Side-chain replacements in a minibinder against a bacterial DUF4304 protein

The target is a bacterial DUF4304 domain-containing protein.

Target sequence: MSESRDKMIEALRRVVVPTLRDMRFTGSFPHFRRIRDIQIDLLTFQFNRWGGSFVTEVAFCEPTGWTDRLGRHVPPQQVRVHDITPKQRLRLGSHPPTQADHWFRFEPESDAVYDDAALETLSLLRSQAEDFWRTHKPTMVSDPSWPH

Starting minibinder: DDDDVLYDVDGNRFEKYDAEENPDPYLPAYLSASDEEDFKDRVQYYRNPKTGKDYLFYNKGGKLYYMEVP

In silico complex, binder last:
Amino acid sequence: MSESRDKMIEALRRVVVPTLRDMRFTGSFPHFRRIRDIQIDLLTFQFNRWGGSFVTEVAFCEPTGWTDRLGRHVPPQQVRVHDITPKQRLRLGSHPPTQADHWFRFEPESDAVYDDAALETLSLLRSQAEDFWRTHKPTMVSDPSWPH
Amino acid sequence: DDDDVLYDVDGNRFEKYDAEENPDPYLPAYLSASDEEDFKDRVQYYRNPKTGKDYLFYNKGGKLYYMEVP
């Protein structure tokens, strides 16, 4: 509801979302998905309940969707990052294991702060996020960085 | 009374969450009423930003339940 949050959302919609569409993501702000034959790639913007910051979090799951801890199925078209176990998620700008969290800040307010946060997010989307989604593919068996 | 007792498929018991006594910034800020409605009747994971601990939340008909991820 804050004016500052609305400005941050507008900047993300203008700066980051067009690139998500070019990368073949679908969905609507703040939840995006890229449904592929081998996996679903997920991204969500999560705003701080108290304002002034947000997280961009990415995840993945099997192409058939997600089964929750109540035994209920979430279909591929409805899956969101927050449905997914933390073990299959990464916060952009974090550097696990030593720094598992990163918040994009848009305070104190300035003319540039919203675009700066959006441009940082965009840079990490193109690098860290794509690397995350690439290295966790179920069919990638020859990559020496693939977890065992 | 039965609405206050909830278990997952492994028999772990949810606790009732009281946001008025324990406001916690680890729940997302809803962007719209539609986004809040999509949260209803879903099981989702959120991280407490102060402690780094992960929590499982379930919004059952507007009542919020939770447990620490085992």

All structures and binding outcomes here are predictions from modelled complexes, not measurements.

The first variant is L27E/R47K/D54I. In the starting binder, our initial baseline, Leu27 has no stable contact, Arg47 grazes the target's Pro86 and Arg91, and Asp54 rests against that same proline. Predicted affinity is much lower. The binder shifts, Ile54 still meets the proline, and neither Glu27 nor Lys47 holds a contact, which does little to explain so large a drop.

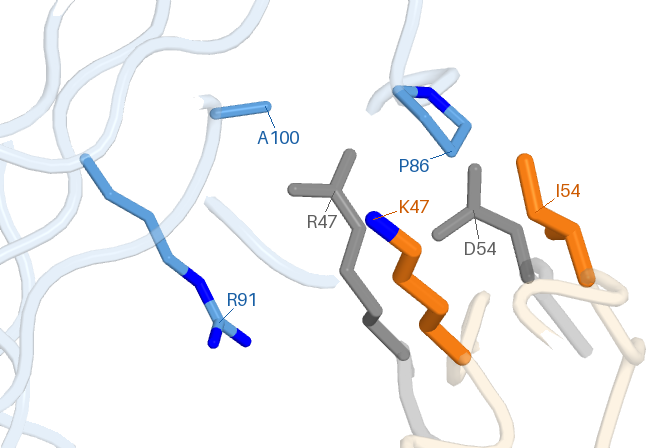
R47K and D54I near target Pro86 and Arg91, with old side chains gray, new ones orange and target residues blue. The close-ups each come from a single predicted structure, whose polar contacts are dashed; a bond that most other predictions lack is treated as absent in the text.

Next is D8W/D38W/R47E. The binder's Asp8 and Asp38 form salt bridges with target Arg69 and Arg80, respectively, while its Arg47 lies at the edge of the interface. This variant badly underperforms in silico, with no reliable binding position. Tryptophan cannot form salt bridges, so losing both charge pairs is a plausible cause.

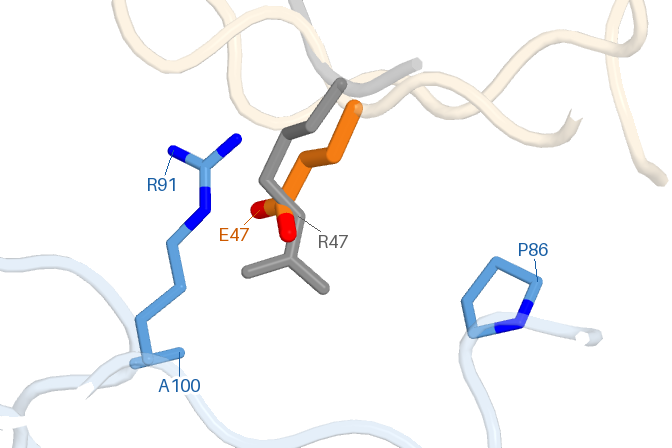
R47E overlaid on the baseline pose, near target Pro86, Arg91 and Ala100.

D8Y/R42I/Q44N alters the Arg69 salt bridge and two other binder positions. Arg42 pairs with target Asp83, hydrogen-bonds to the Gln78 backbone and lies against the like-charged Arg80, while Gln44 leans on target His82. The set is predicted to weaken binding sharply. Its placement is uncertain, perhaps because several polar links disappear together.

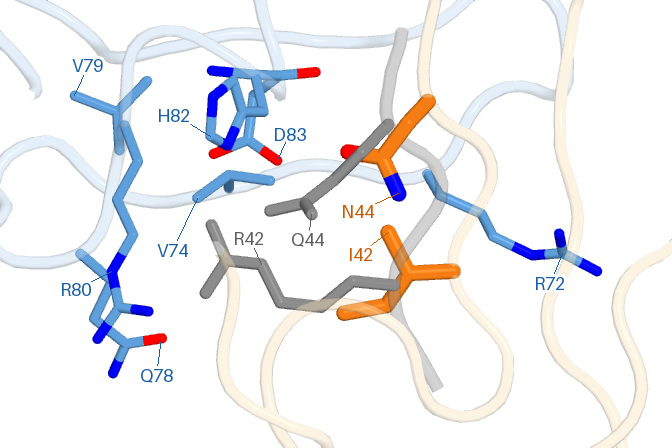
R42I and Q44N near target Gln78, Arg80, His82 and Asp83.

In L27M/Y58I, binder Leu27 has no lasting partner, and Tyr58, on the second strand, sits against target Leu70. The modelled interface deteriorates. Met27 finds no partner either, Ile58 only brushes target Leu70 and Arg72, and binder Asp10 loses its salt bridge to Arg69. Isoleucine may be too short to cover the leucine as the ring does.

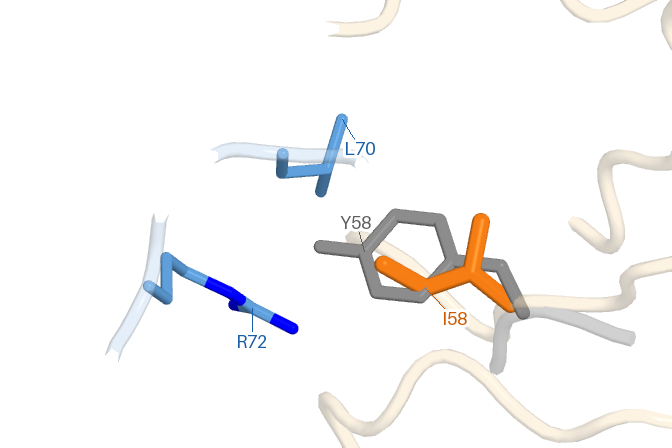
Y58I beside target Leu70 and Arg72.

P25S/R47F replaces two lightly engaged binder residues, Pro25 near target Trp50 and Arg47 near target Pro86 and Arg91. It comes out behind in the prediction. Ser25 has no stable contact, while Phe47 settles against target Arg91 and Asp101. An aromatic ring may be a poor partner for that aspartate, or the binder's helix may miss its proline.

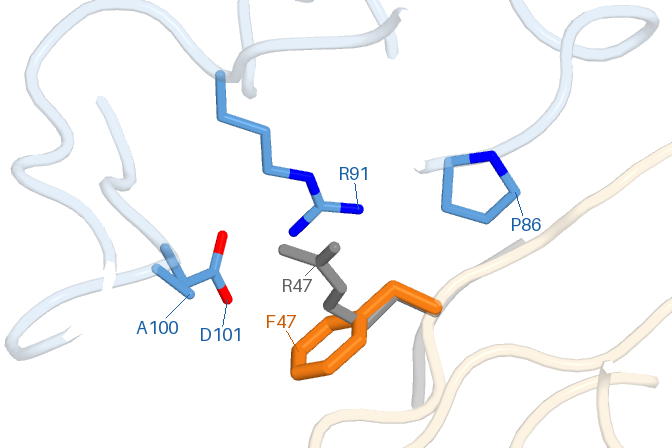
R47F among target Pro86, Arg91, Ala100 and Asp101.

With D8P/Y30T/D35N, the binder residues involved are Asp8, paired with target Arg69, Tyr30, which has no steady partner, and Asp35, just reaching target His31. Predicted affinity falls steeply, and no dependable complex emerges. Proline removes the charge and constrains the loop, either of which could disturb the hold on Arg69.

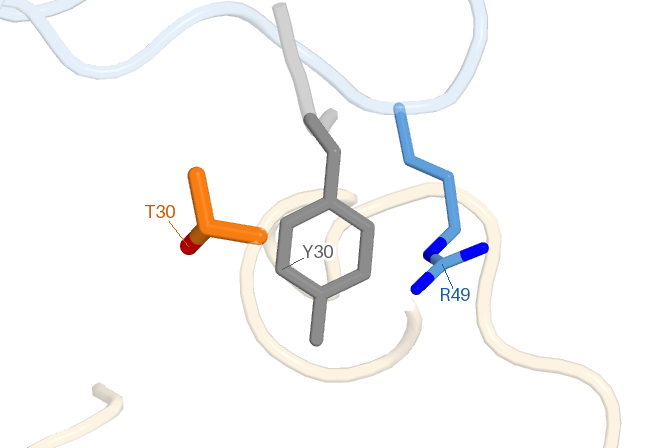
Y30T overlaid on the baseline pose, near target Arg49.

A29Y/Y30G/D41Q changes the binder's helix and a loop. Ala29 skims target Phe47, Asn48 and Arg49, Tyr30 is unengaged, and Asp41 has a backbone hydrogen bond to target Arg72. The variant finishes far behind in the prediction, without a trustworthy pose. Tyrosine might crowd the space around position 29, and glycine tends to destabilize helices.

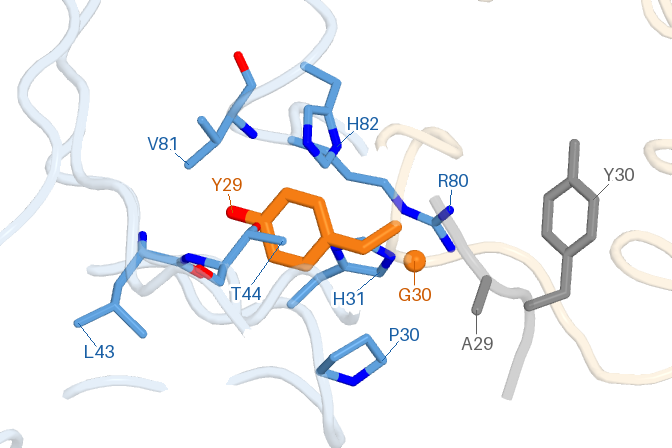
A29Y and Y30G overlaid on the baseline pose, with target His31, Arg80 and His82.

Y30F/Q44K takes the hydroxyl off the unengaged binder Tyr30 and puts a charge in place of Gln44, which touches target His82. The modelled interface deteriorates greatly. The binder moves, and both Phe30 and Lys44 lie against His82. Lysine may be unwelcome on this arginine-rich surface, though its effect is not isolated.

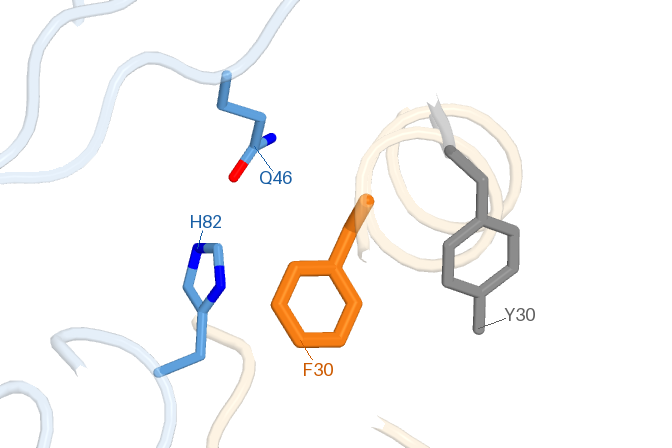
Y30F near target Gln46 and His82, with the baseline binder overlaid on the new pose.

Y26R/D38E/P70D involves binder Tyr26, with no regular contact, Asp38, salt-bridged to target Arg80, and Pro70, faintly touching target Arg69. Predicted affinity is lower. Glu38 hydrogen-bonds to target His31 and keeps a backbone hydrogen bond with Arg80, but the salt bridge is gone, as is the one from binder Asp10 to Arg69. Arg26 and Asp70 find no steady partners. Keeping a charge seems not to be enough when its reach changes.

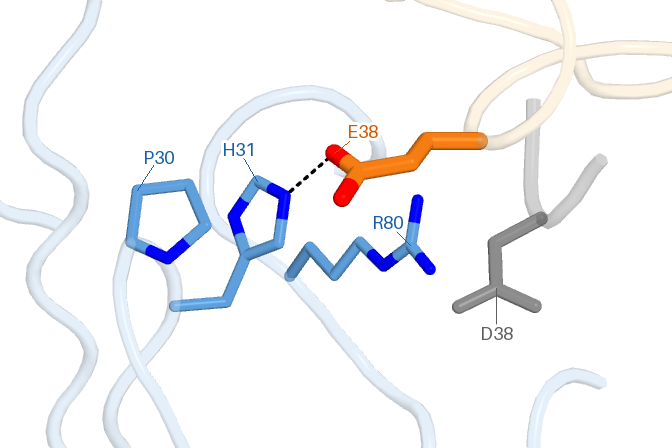
D38E near target Pro30, His31 and Arg80.

In Y7I/R42K/Y46H, binder Tyr7 grazes target Leu70, Arg42 links to target Gln78 and Asp83 while sitting beside Arg80, and Tyr46 rests on target His82. This variant outperforms the baseline in silico and takes its place. Ile7 and His46 keep their predecessors' contacts, whereas Lys42 gives up both polar links and stays near Arg80. The pose shifts so that binder Gln44 hydrogen-bonds to Asp83 and Arg47 lies along target Arg91, paired with Asp101. The gain may come from this reseating, which cannot be assigned to one replacement.

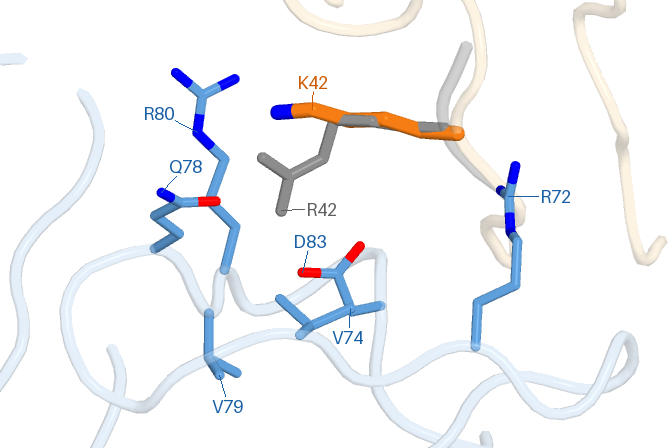
R42K near target Gln78, Arg80 and Asp83.

Y45E/H46M/R47Q rewrites part of the new baseline's first strand. Tyr45 covers target Asp83 through Pro86 and has backbone hydrogen bonds with His82 and Arg89. Binder His46 touches His82, and Arg47 pairs with target Asp101. The combination is predicted to weaken binding greatly. In a shifted pose, Glu45 keeps the backbone bonds and hydrogen-bonds to target Thr85, but no longer covers Asp83 or Ile84. Met46 leaves His82, Gln47 meets Pro86 instead of Asp101, and binder Gln44 lets go of Asp83. New hydrogen bonds from binder Asp38 apparently cannot make up for these losses.

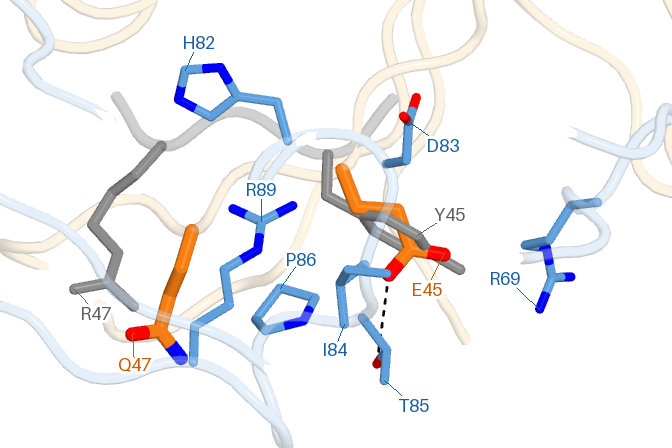
Y45E and R47Q near target His82 through Pro86 and Arg89.

Y45R/P49G replaces that same broadly engaged binder tyrosine, along with Pro49, which lightly meets target Trp50 and Trp103. It underperforms heavily in silico, and its position on the target is unresolved. Arginine may be a poor substitute for the ring so close to target Arg89, and glycine could loosen the loop.

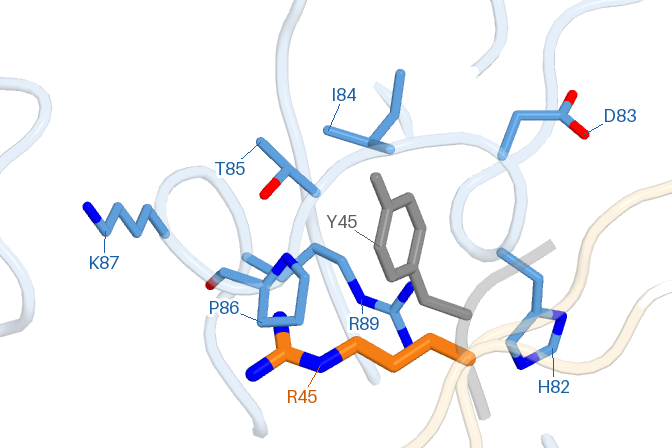
Y45R overlaid on the baseline pose, near target His82 through Lys87 and Arg89.

I7V/N12L concerns two marginal contacts, binder Ile7 with target Leu70 and binder Asn12 with target Arg69. Predicted affinity is far lower, with no convincing docked arrangement. Such light contacts do not explain the result, although the shape of the binder's N-terminal loop could depend on these residues.

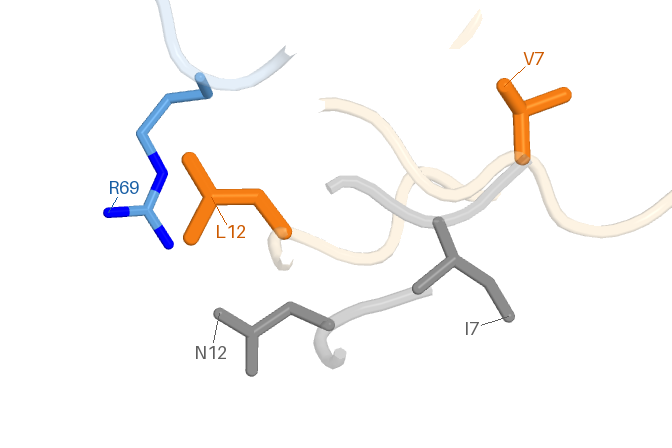
I7V and N12L overlaid on the baseline pose, near target Arg69.

P28Q/Y30K lies in the binder's helix, where Pro28 brushes target Arg49 and Tyr30 now touches target Gln46. The modelled interface improves, and both replacements join the baseline. Neither new side chain holds a contact. Elsewhere, however, binder Leu6 and Phe14 close in on target Leu70, and binder Asp41 gains a salt bridge to target Arg72. The benefit looks indirect, perhaps through a change in how the helix sits.

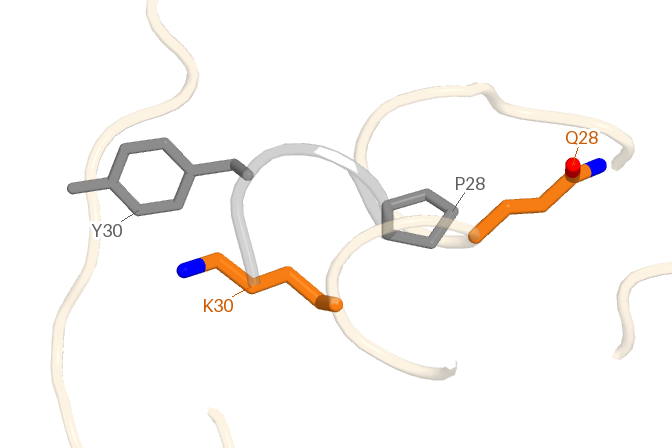
P28Q and Y30K, with the previous baseline overlaid on the new pose and no target residue close enough to draw.

In L6V/K42E/Y58G, binder Leu6 and Tyr58 both contact target Leu70, and Lys42 sits near the like-charged target Arg80. The variant comes out far behind in the prediction and has no well-defined pose. Glutamate ought to suit a nearby arginine, but any benefit may be swamped by shrinking two side chains around Leu70 and putting glycine in a strand.

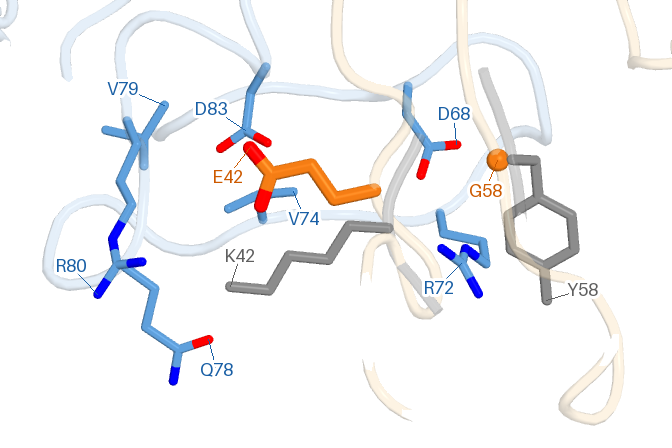
K42E and Y58G overlaid on the baseline pose, near target Asp68, Arg72, Arg80 and Asp83.

H46M/Y58L/P70V replaces three ring-containing binder residues: His46 against target His82, Tyr58 against target Leu70, and Pro70, now against target Pro147. A large weakening of binding is predicted, and the binder cannot be placed with confidence. The replacements are all hydrophobic, so shape may matter more than hydrophobicity alone at one or more of these sites.

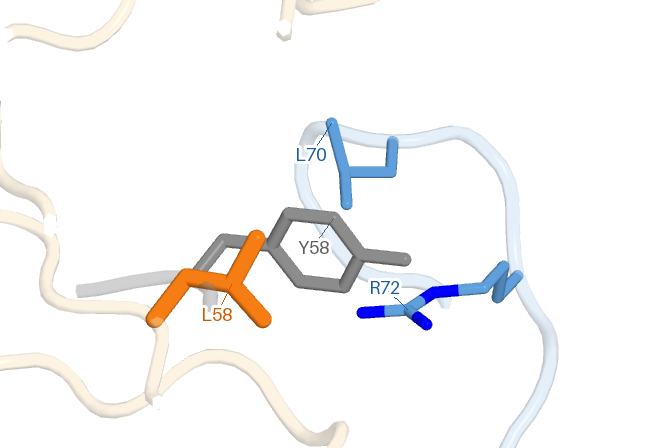
Y58L near target Leu70 and Arg72.

The best design overall carries Y7I/P28Q/Y30K/R42K/Y46H. It far outperforms the starting binder in silico, and its interface is modelled with confidence.

Final sequence: DDDDVLIDVDGNRFEKYDAEENPDPYLQAKLSASDEEDFKDKVQYHRNPKTGKDYLFYNKGGKLYYMEVP

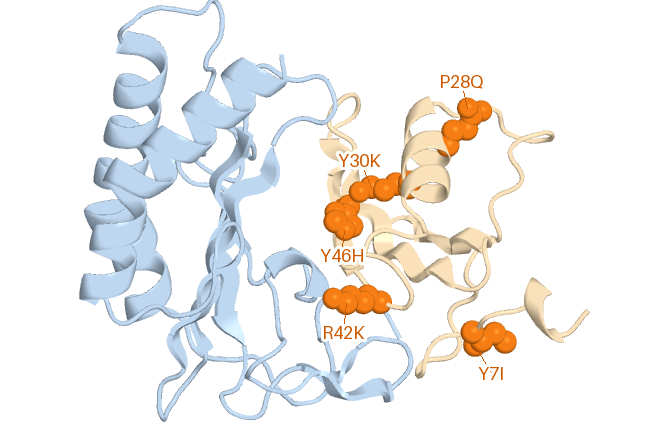
The final complex, with the target pale blue, the binder pale orange and the replaced side chains as orange spheres.

Every variant combines replacements, so preferences at single positions are inferences. The predictions favor acidic binder residues facing the target's arginines: Asp8 and Asp10 at Arg69, Asp38 at Arg80, and Asp41 at Arg72. They also favor hydrophobic cover for target Leu70, supplied by binder Leu6, Val9, Phe14, Val43 and an aromatic Tyr58.

Along the binder's first strand, the favored pattern is neutral, polar Gln44 and His46 beside target His82, Tyr45 spread over target Asp83 through Pro86 with its backbone bonded to His82, and Arg47 reaching target Asp101. Nonpolar contacts complete the interface, with binder Pro49 at target Trp50 and Trp103, and binder Tyr45, Leu56, Met67 and Val69 around target Trp146.

The predictions disfavor variants that remove the aspartate at binder position 8 or 38, put a charge at 45, shrink the ring at 58 or replace Arg47. The favored designs keep all of these residues, and their gains appear to come from changes that reseat the binder around them.